# Designing a minibinder against Mycoplasma ribosomal protein uS10

Target, the small ribosomal subunit protein uS10: MAKVTIKVKAFEASLVDAAALKIVETAKAAGAKVSGPVPLPTKREVFTVLKSVHVNKKSREQFEIRTNKRLIKLAEVSAELMDKLQRLNLPSGVKVEVINK

Starting binder, 81 residues: PSEEEAEAAILEILEKQNAPTIIRMLKVMPAEAKRILLRVMERRKREKGGDEDLDVDDITESFKEAQRLYAEYLAERAKNQ

The predicted pose of the binder on its target:
Amino acid sequence: MAKVTIKVKAFEASLVDAAALKIVETAKAAGAKVSGPVPLPTKREVFTVLKSVHVNKKSREQFEIRTNKRLIKLAEVSAELMDKLQRLNLPSGVKVEVINK
Amino acid sequence: PSEEEAEAAILEILEKQNAPTIIRMLKVMPAEAKRILLRVMERRKREKGGDEDLDVDDITESFKEAQRLYAEYLAERAKNQ
């Protein structure tokens, strides 16, 4: 029986929470041991874009991109469960990373 | 491409990734920054083989790269004035 760590990322918290819930429900139904979903620190990227060729303090704009992340640990993962996880219908905009196994 | 064409193409990419909070940034980006961002996104899509959409990490890295390139663009224009 395998142990699997799954990281779920999205730009919206509602998306990452929905995807995490679906993964947890699927894994529990298949009999796997589930830990999580655990919120990881939200990645926050700040961008500065100058509006003109002549730099001054008032001509700058700052933009922020936030990536929400959740961690799910599964134990006793069967090959059947791995196939089901790969076939899951998740909302668009959700990235699923399978880590360490 | 025109500013409008670049913005429309970027919006299509962002909408596929369900990124409404990021879409508002496009309205404040300078025209050349939008063109640079689009070129970066198209290149990254080609590097993935063209079969997959850009994911959340790809989009974030595209903005980071476009920011660097736009800063270089402005620096070069300042030298030529």

The target site lies largely on strands, which carry the hydrophobic F47, V49, F63 and I65 and the charged K9, E45, K95 and E97. Neighbouring loops contribute F11, L50, V53, S92 and G93. Every structure and outcome here comes from prediction; none has been measured.

Each candidate makes one or more changes to the best binder so far, called the parent, and is compared with it.

## Candidate 1

Problem: What does E61F do in the binder's helix 4?

Solution: The modelled interface deteriorates sharply. E61 only grazes target K43, yet with phenylalanine there is no reliable pose. Trading a charge for a large nonpolar ring may be disruptive, but such a faint contact cannot explain the result. The starting binder remains the parent.

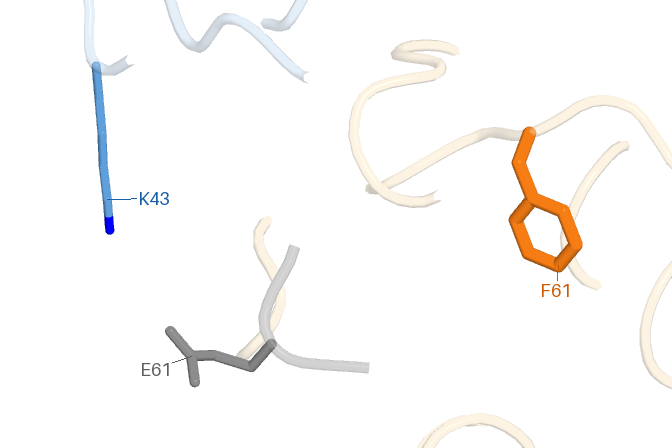
E61F laid onto the parent's pose near target K43, with the old side chain gray, the new one orange and target residues blue. Each close-up shows one of several predicted models, with close polar atoms joined by dashes; the discussion ignores those that don't recur across predictions.

## Candidate 2

Problem: How does A75E, late in helix 4, compare?

Solution: It ranks about level, and the parent stays. Neither alanine nor glutamate holds a steady contact with the target, so the added charge probably has little to act on.

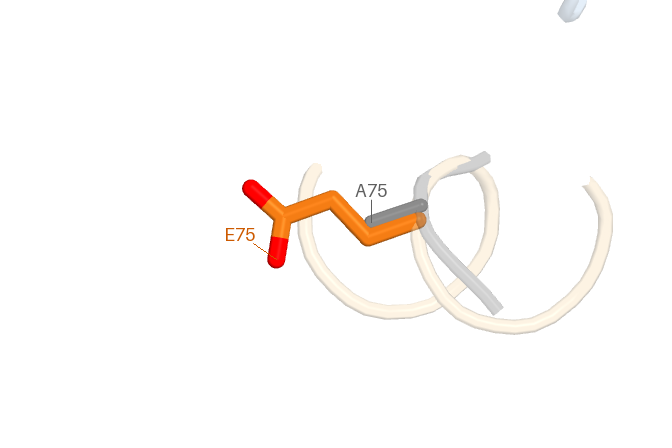
A75E, with no target residue close enough to draw.

## Candidate 3

Problem: What follows from placing an aromatic ring in helix 4 with L74Y?

Solution: The ranking is essentially unchanged, so leucine stays. Tyrosine preserves the packing against target L50 and V53, adds S52 and hydrogen-bonds to its backbone. Meanwhile, binder T21 loses its hydrogen bond to target E12, which may offset the gain.

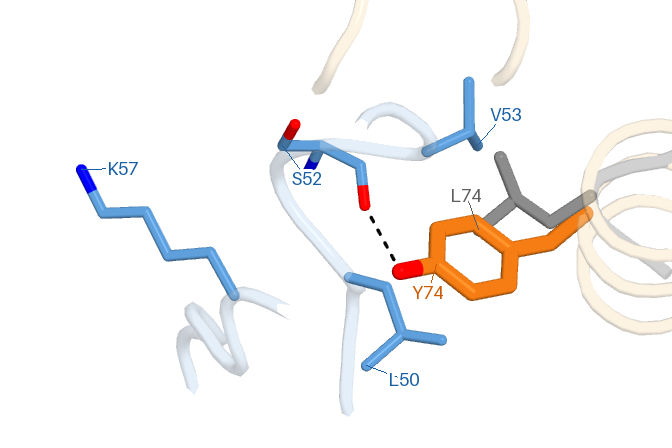
L74Y beside target L50, S52, V53 and K57.

## Candidate 4

Problem: D55E lengthens an acidic side chain in the loop before helix 4. How does it fare?

Solution: It ranks lower and is dropped. Both acids form a salt bridge with target K95, but the hydrogen bonds from binder K16 to target S92 and binder T21 to target E12 disappear. Despite some new packing elsewhere, the longer side chain may shift the binder unfavorably.

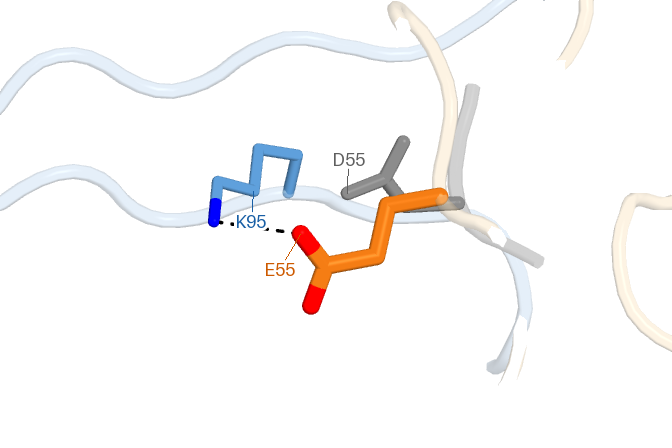
D55E beside target K95.

## Candidate 5

Problem: What is the effect of I59E in helix 4?

Solution: The candidate ranks far lower and is discarded. I59 rests against target F11, whereas the glutamate version has no dependable pose. A carboxylate is costly to bury and is probably a poor partner for that nonpolar ring.

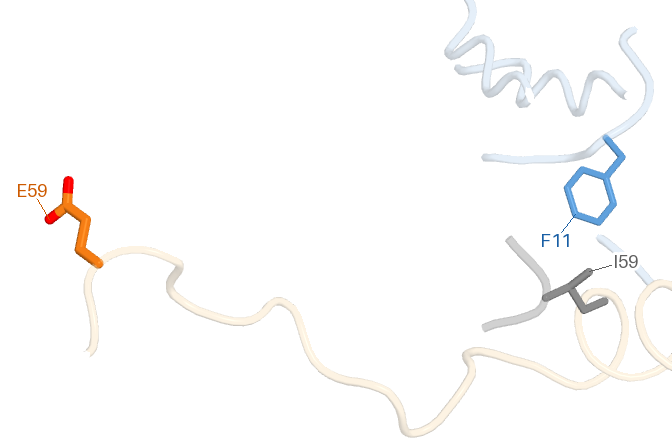
I59E laid onto the parent's pose beside target F11.

## Candidate 6

Problem: R77E reverses a charge near the binder's C terminus. What happens?

Solution: The modelled interface holds steady, and the parent is retained. Arginine touches target V53, while glutamate has no lasting contact. This peripheral packing appears dispensable.

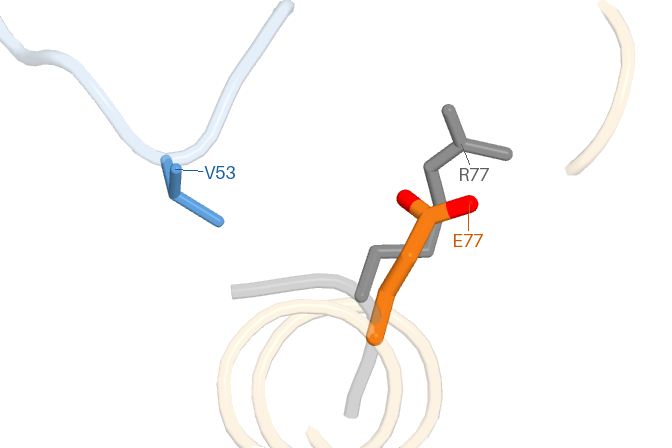
R77E near target V53.

## Candidate 7

Problem: How does P30G+K64M, pairing a loop change with one in helix 4, perform?

Solution: The modelled interface improves, making this the new parent. G30 gives up proline's contact with target V49. M64 retains lysine's packing on target F47 and adds E45. Binder M25 and M29 also reach target F47, and binder T60 reaches I65.

A more flexible loop or an uncharged side chain at 64 could help the binder settle on this hydrophobic patch. The changes arrive together, so neither can take the credit alone.

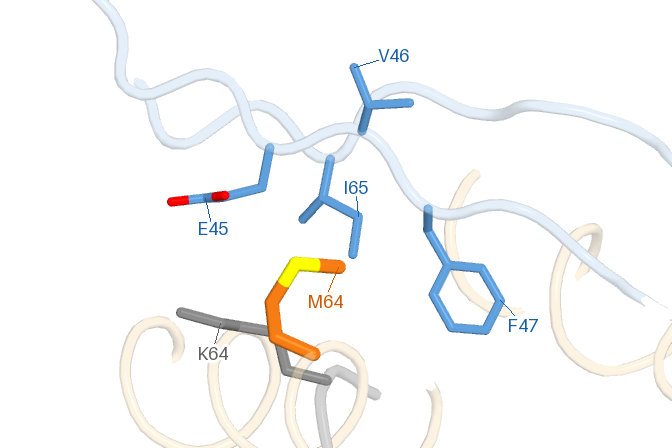
K64M beside target E45, V46, F47 and I65.

## Candidate 8

Problem: What does V56F do at the start of helix 4?

Solution: It ranks far lower and is not kept. Valine contacts target A10, F11 and T67, and phenylalanine adds K9 and G93. However, binder Q17, M29 and T60 lose their respective contacts with target G93, F47 and I65. The ring may be too bulky, gaining local contacts by displacing the rest of the binder.

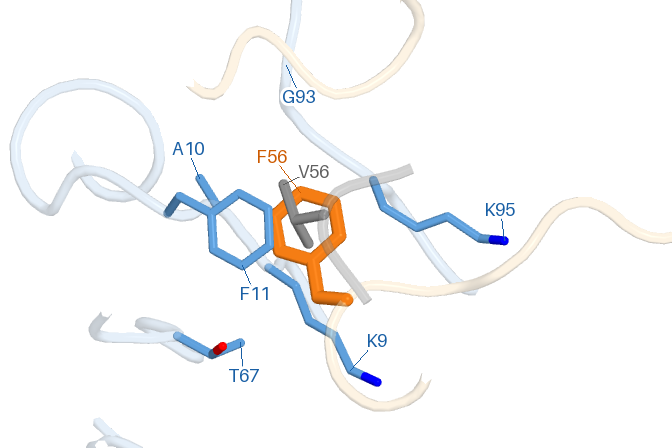
V56F among target K9, A10, F11, T67, G93 and K95.

## Candidate 9

Problem: How does the binder respond to I59Y in helix 4?

Solution: The modelled interface deteriorates greatly, so isoleucine stays. Tyrosine still touches target F11, but binder T60 comes away from target E45 and I65, while helix 2 gains contacts with target F63 and V49. Taken with I59E, this suggests that the position needs a compact, wholly nonpolar side chain.

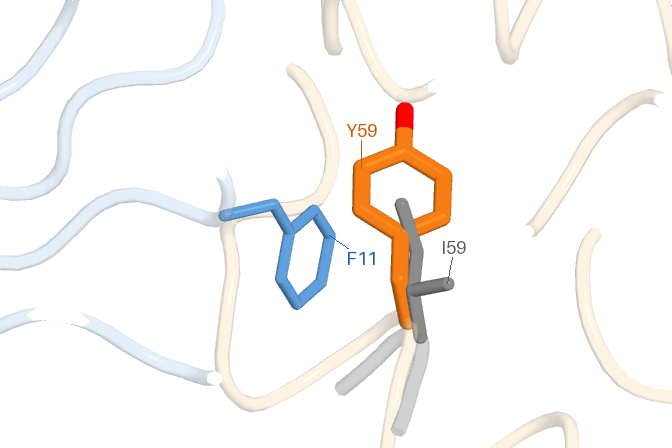
I59Y beside target F11.

## Candidate 10

Problem: Where does D57E+Y70L, with both changes in helix 4, rank?

Solution: It ranks lower, and neither change is carried forward. E57 keeps aspartate's salt bridges to target K9 and K95, along with its proximity to the like-charged E97. L70 loses tyrosine's contact with target L50, and binder L74 leaves target V53. Looser packing at this end is a plausible cause, though the longer acid cannot be ruled out.

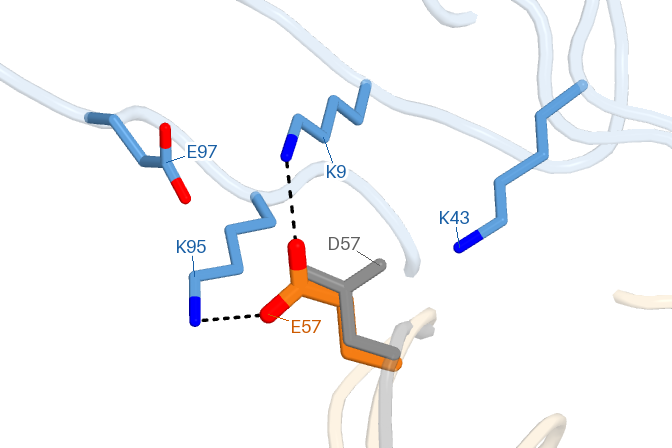
D57E with target K9, K43, K95 and E97.

## Candidate 11

Problem: What comes of M25I in helix 2?

Solution: This candidate ranks higher and becomes the parent. Isoleucine meets the same target residues as methionine: F47, F63 and I65. Elsewhere, binder M64 leaves target F47 and binder R77 leaves V53. The contacts alone do not explain the gain, but a stiffer, branched side chain may fit the patch more snugly.

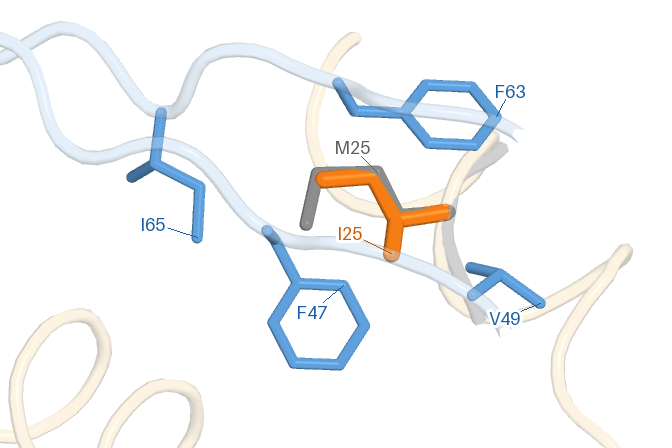
M25I against target F47, V49, F63 and I65.

## Candidate 12

Problem: F63W+M64K alters adjacent positions in helix 4. What is the result?

Solution: The modelled interface deteriorates severely, and the parent stands. W63 contacts target F47 and I65 as phenylalanine does, while K64 touches F47 in place of methionine's E45. Binder I25 loses both F47 and I65, suggesting that the larger ring crowds out helix 2. The restored lysine may contribute too, since the changes are not separated.

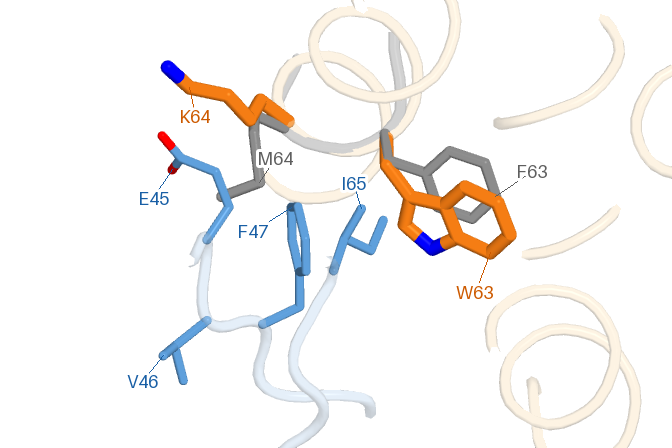
F63W+M64K with target E45, V46, F47 and I65.

## Candidate 13

Problem: What does a positive charge late in helix 4, from A78K, do?

Solution: The ranking scarcely moves, and alanine is retained. Neither side chain engages the target consistently, so this position, like 75, seems to lie outside the interface.

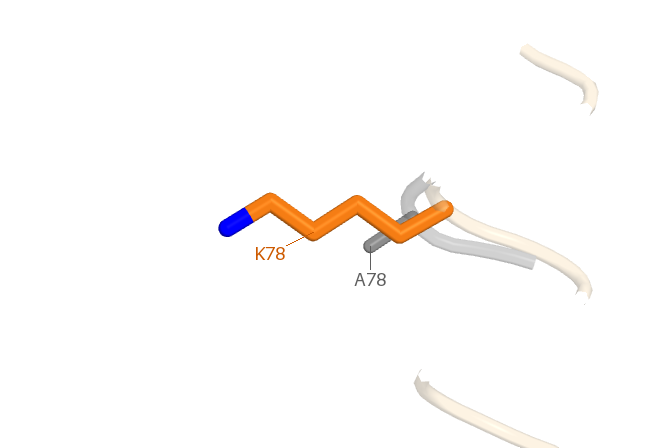
A78K, with no target residue within drawing range.

## Candidate 14

Problem: How does D57W, early in helix 4, compare with the parent?

Solution: It ranks much lower and is set aside. Tryptophan lies against target K9, A10, F11, T67 and K95, but cannot form aspartate's salt bridges to the lysines. Binder N18, A19 and P20 also lose their respective contacts with target L15, F11 and E12. Charge pairing appears more valuable here than broad packing, even with target E97 nearby.

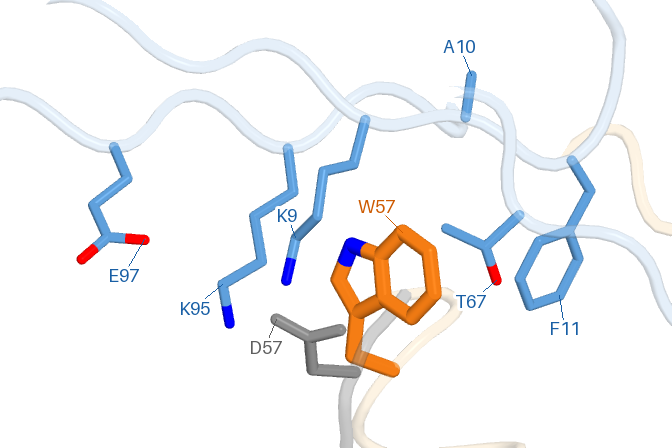
D57W among target K9, A10, F11, T67, K95 and E97.

## Candidate 15

Problem: What happens with Q67I, midway along helix 4?

Solution: The modelled interface deteriorates substantially, so glutamine stays. Both side chains touch target F47, but only glutamine hydrogen-bonds to the backbone of target T48. That bond probably helps position the helix on the strand, as its loss comes with binder V28, M29 and T60 shedding contacts.

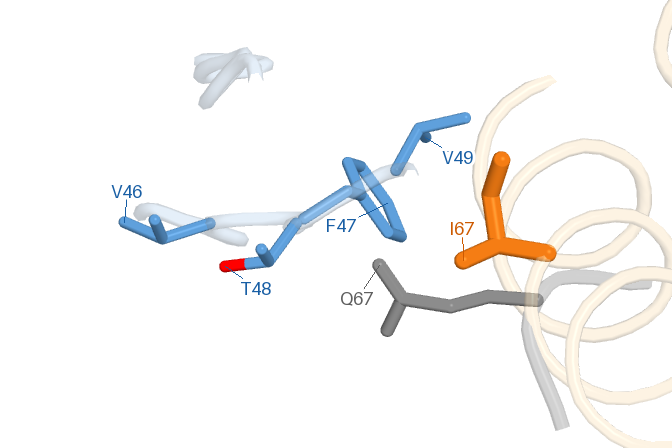
Q67I beside target V46, F47, T48 and V49.

## Candidate 16

Problem: D57W+L74S changes both ends of helix 4. How does it rank?

Solution: It ranks far lower, leaving the parent in place. W57 again trades the salt bridges for packing around target F11. S74 loses leucine's contact with target L50 and only brushes V53. Because D57W causes a large drop by itself, little can be inferred about the serine.

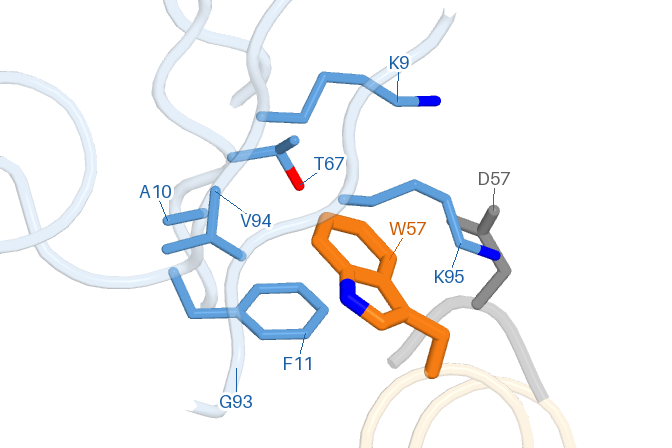
D57W, with the parent laid onto the new pose, near target K9, F11, T67 and K95.

## Candidate 17

Problem: What results from V56F+F63L, which enlarges one helix 4 side chain and shrinks another?

Solution: The modelled interface deteriorates steeply, and both changes are dropped. F56 keeps target F11, loses T67 and spreads onto K9, A10 and G93 through K95. L63 retains target F47 but loses I65, as does binder T60. Bulk at 56 may again displace the helix. V56F alone is already damaging in an earlier parent, so the cost of F63L is uncertain.

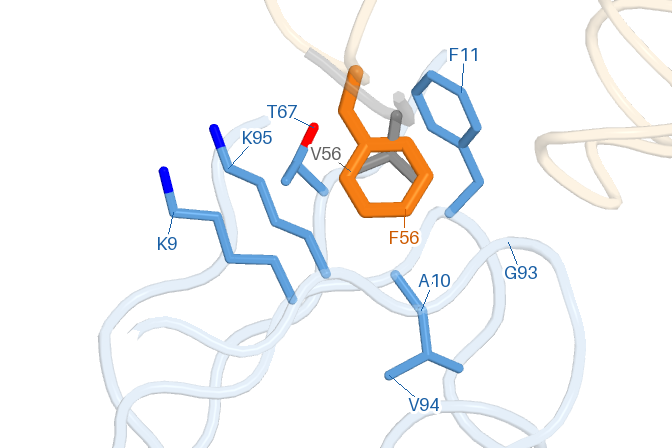
V56F among target K9, A10, F11, T67, G93, V94 and K95.

## Candidate 18

Problem: What is the effect of I22M in helix 2?

Solution: The modelled interface improves, and the change is kept. Methionine packs against target F11 and I65 just as isoleucine does, while binder M29 leaves target F47. No new contact explains the gain, though a longer, flexible side chain may fill the space between F11 and I65 better.

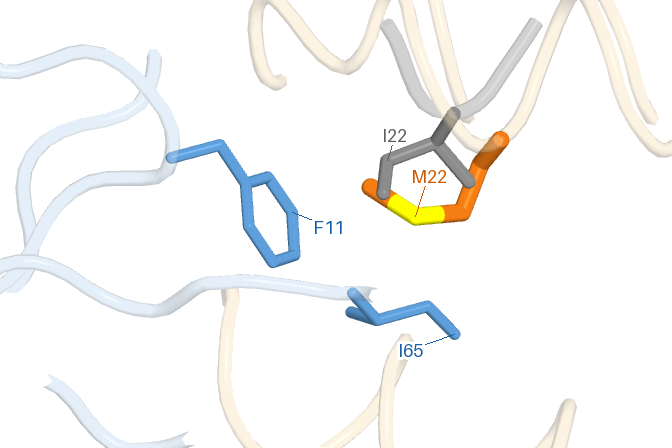
I22M beside target F11 and I65.

## The resulting design

Candidate 18 is the best overall, carrying I22M+M25I+P30G+K64M. It ranks far higher than the starting binder, and its interface is predicted with confidence.

Final sequence: PSEEEAEAAILEILEKQNAPTMIRILKVMGAEAKRILLRVMERRKREKGGDEDLDVDDITESFMEAQRLYAEYLAERAKNQ

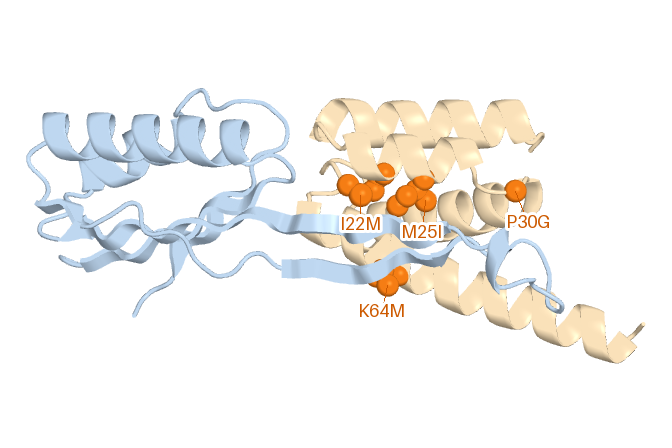
The final complex, with the target pale blue, the binder pale orange and side chains that differ from the start shown as orange spheres.

## What this target wants from a binder

The predictions favor well-fitted hydrophobic side chains over target F11, F47, F63 and I65. In binder helix 2, that means methionine at 22 and isoleucine at 25. In helix 4, compact V56 and I59 suit target F11, while F63 covers target F47 and I65. G30 and M64 are favored as a pair.

Polar anchors flank this packing. Binder D55 and D57 pair with target K95, and D57 also with K9, with aspartate clearly preferred to glutamate at 55. Binder Q67 supplies a hydrogen bond to the target's T48 backbone. Farther along, binder Y70 and L74 cover target L50, and tyrosine serves about equally at 74. Positions 75, 77 and 78 tolerate the charges tried without benefit.

The models argue against large aromatics at binder positions 56, 57, 59 and 61, an acid at 59, and giving up the hydrogen bond at 67. Replacing binder F63 also looks risky, though it is tested only in combinations. Extra contacts are not enough: the predictions reward side chains that fit without disturbing their neighbours.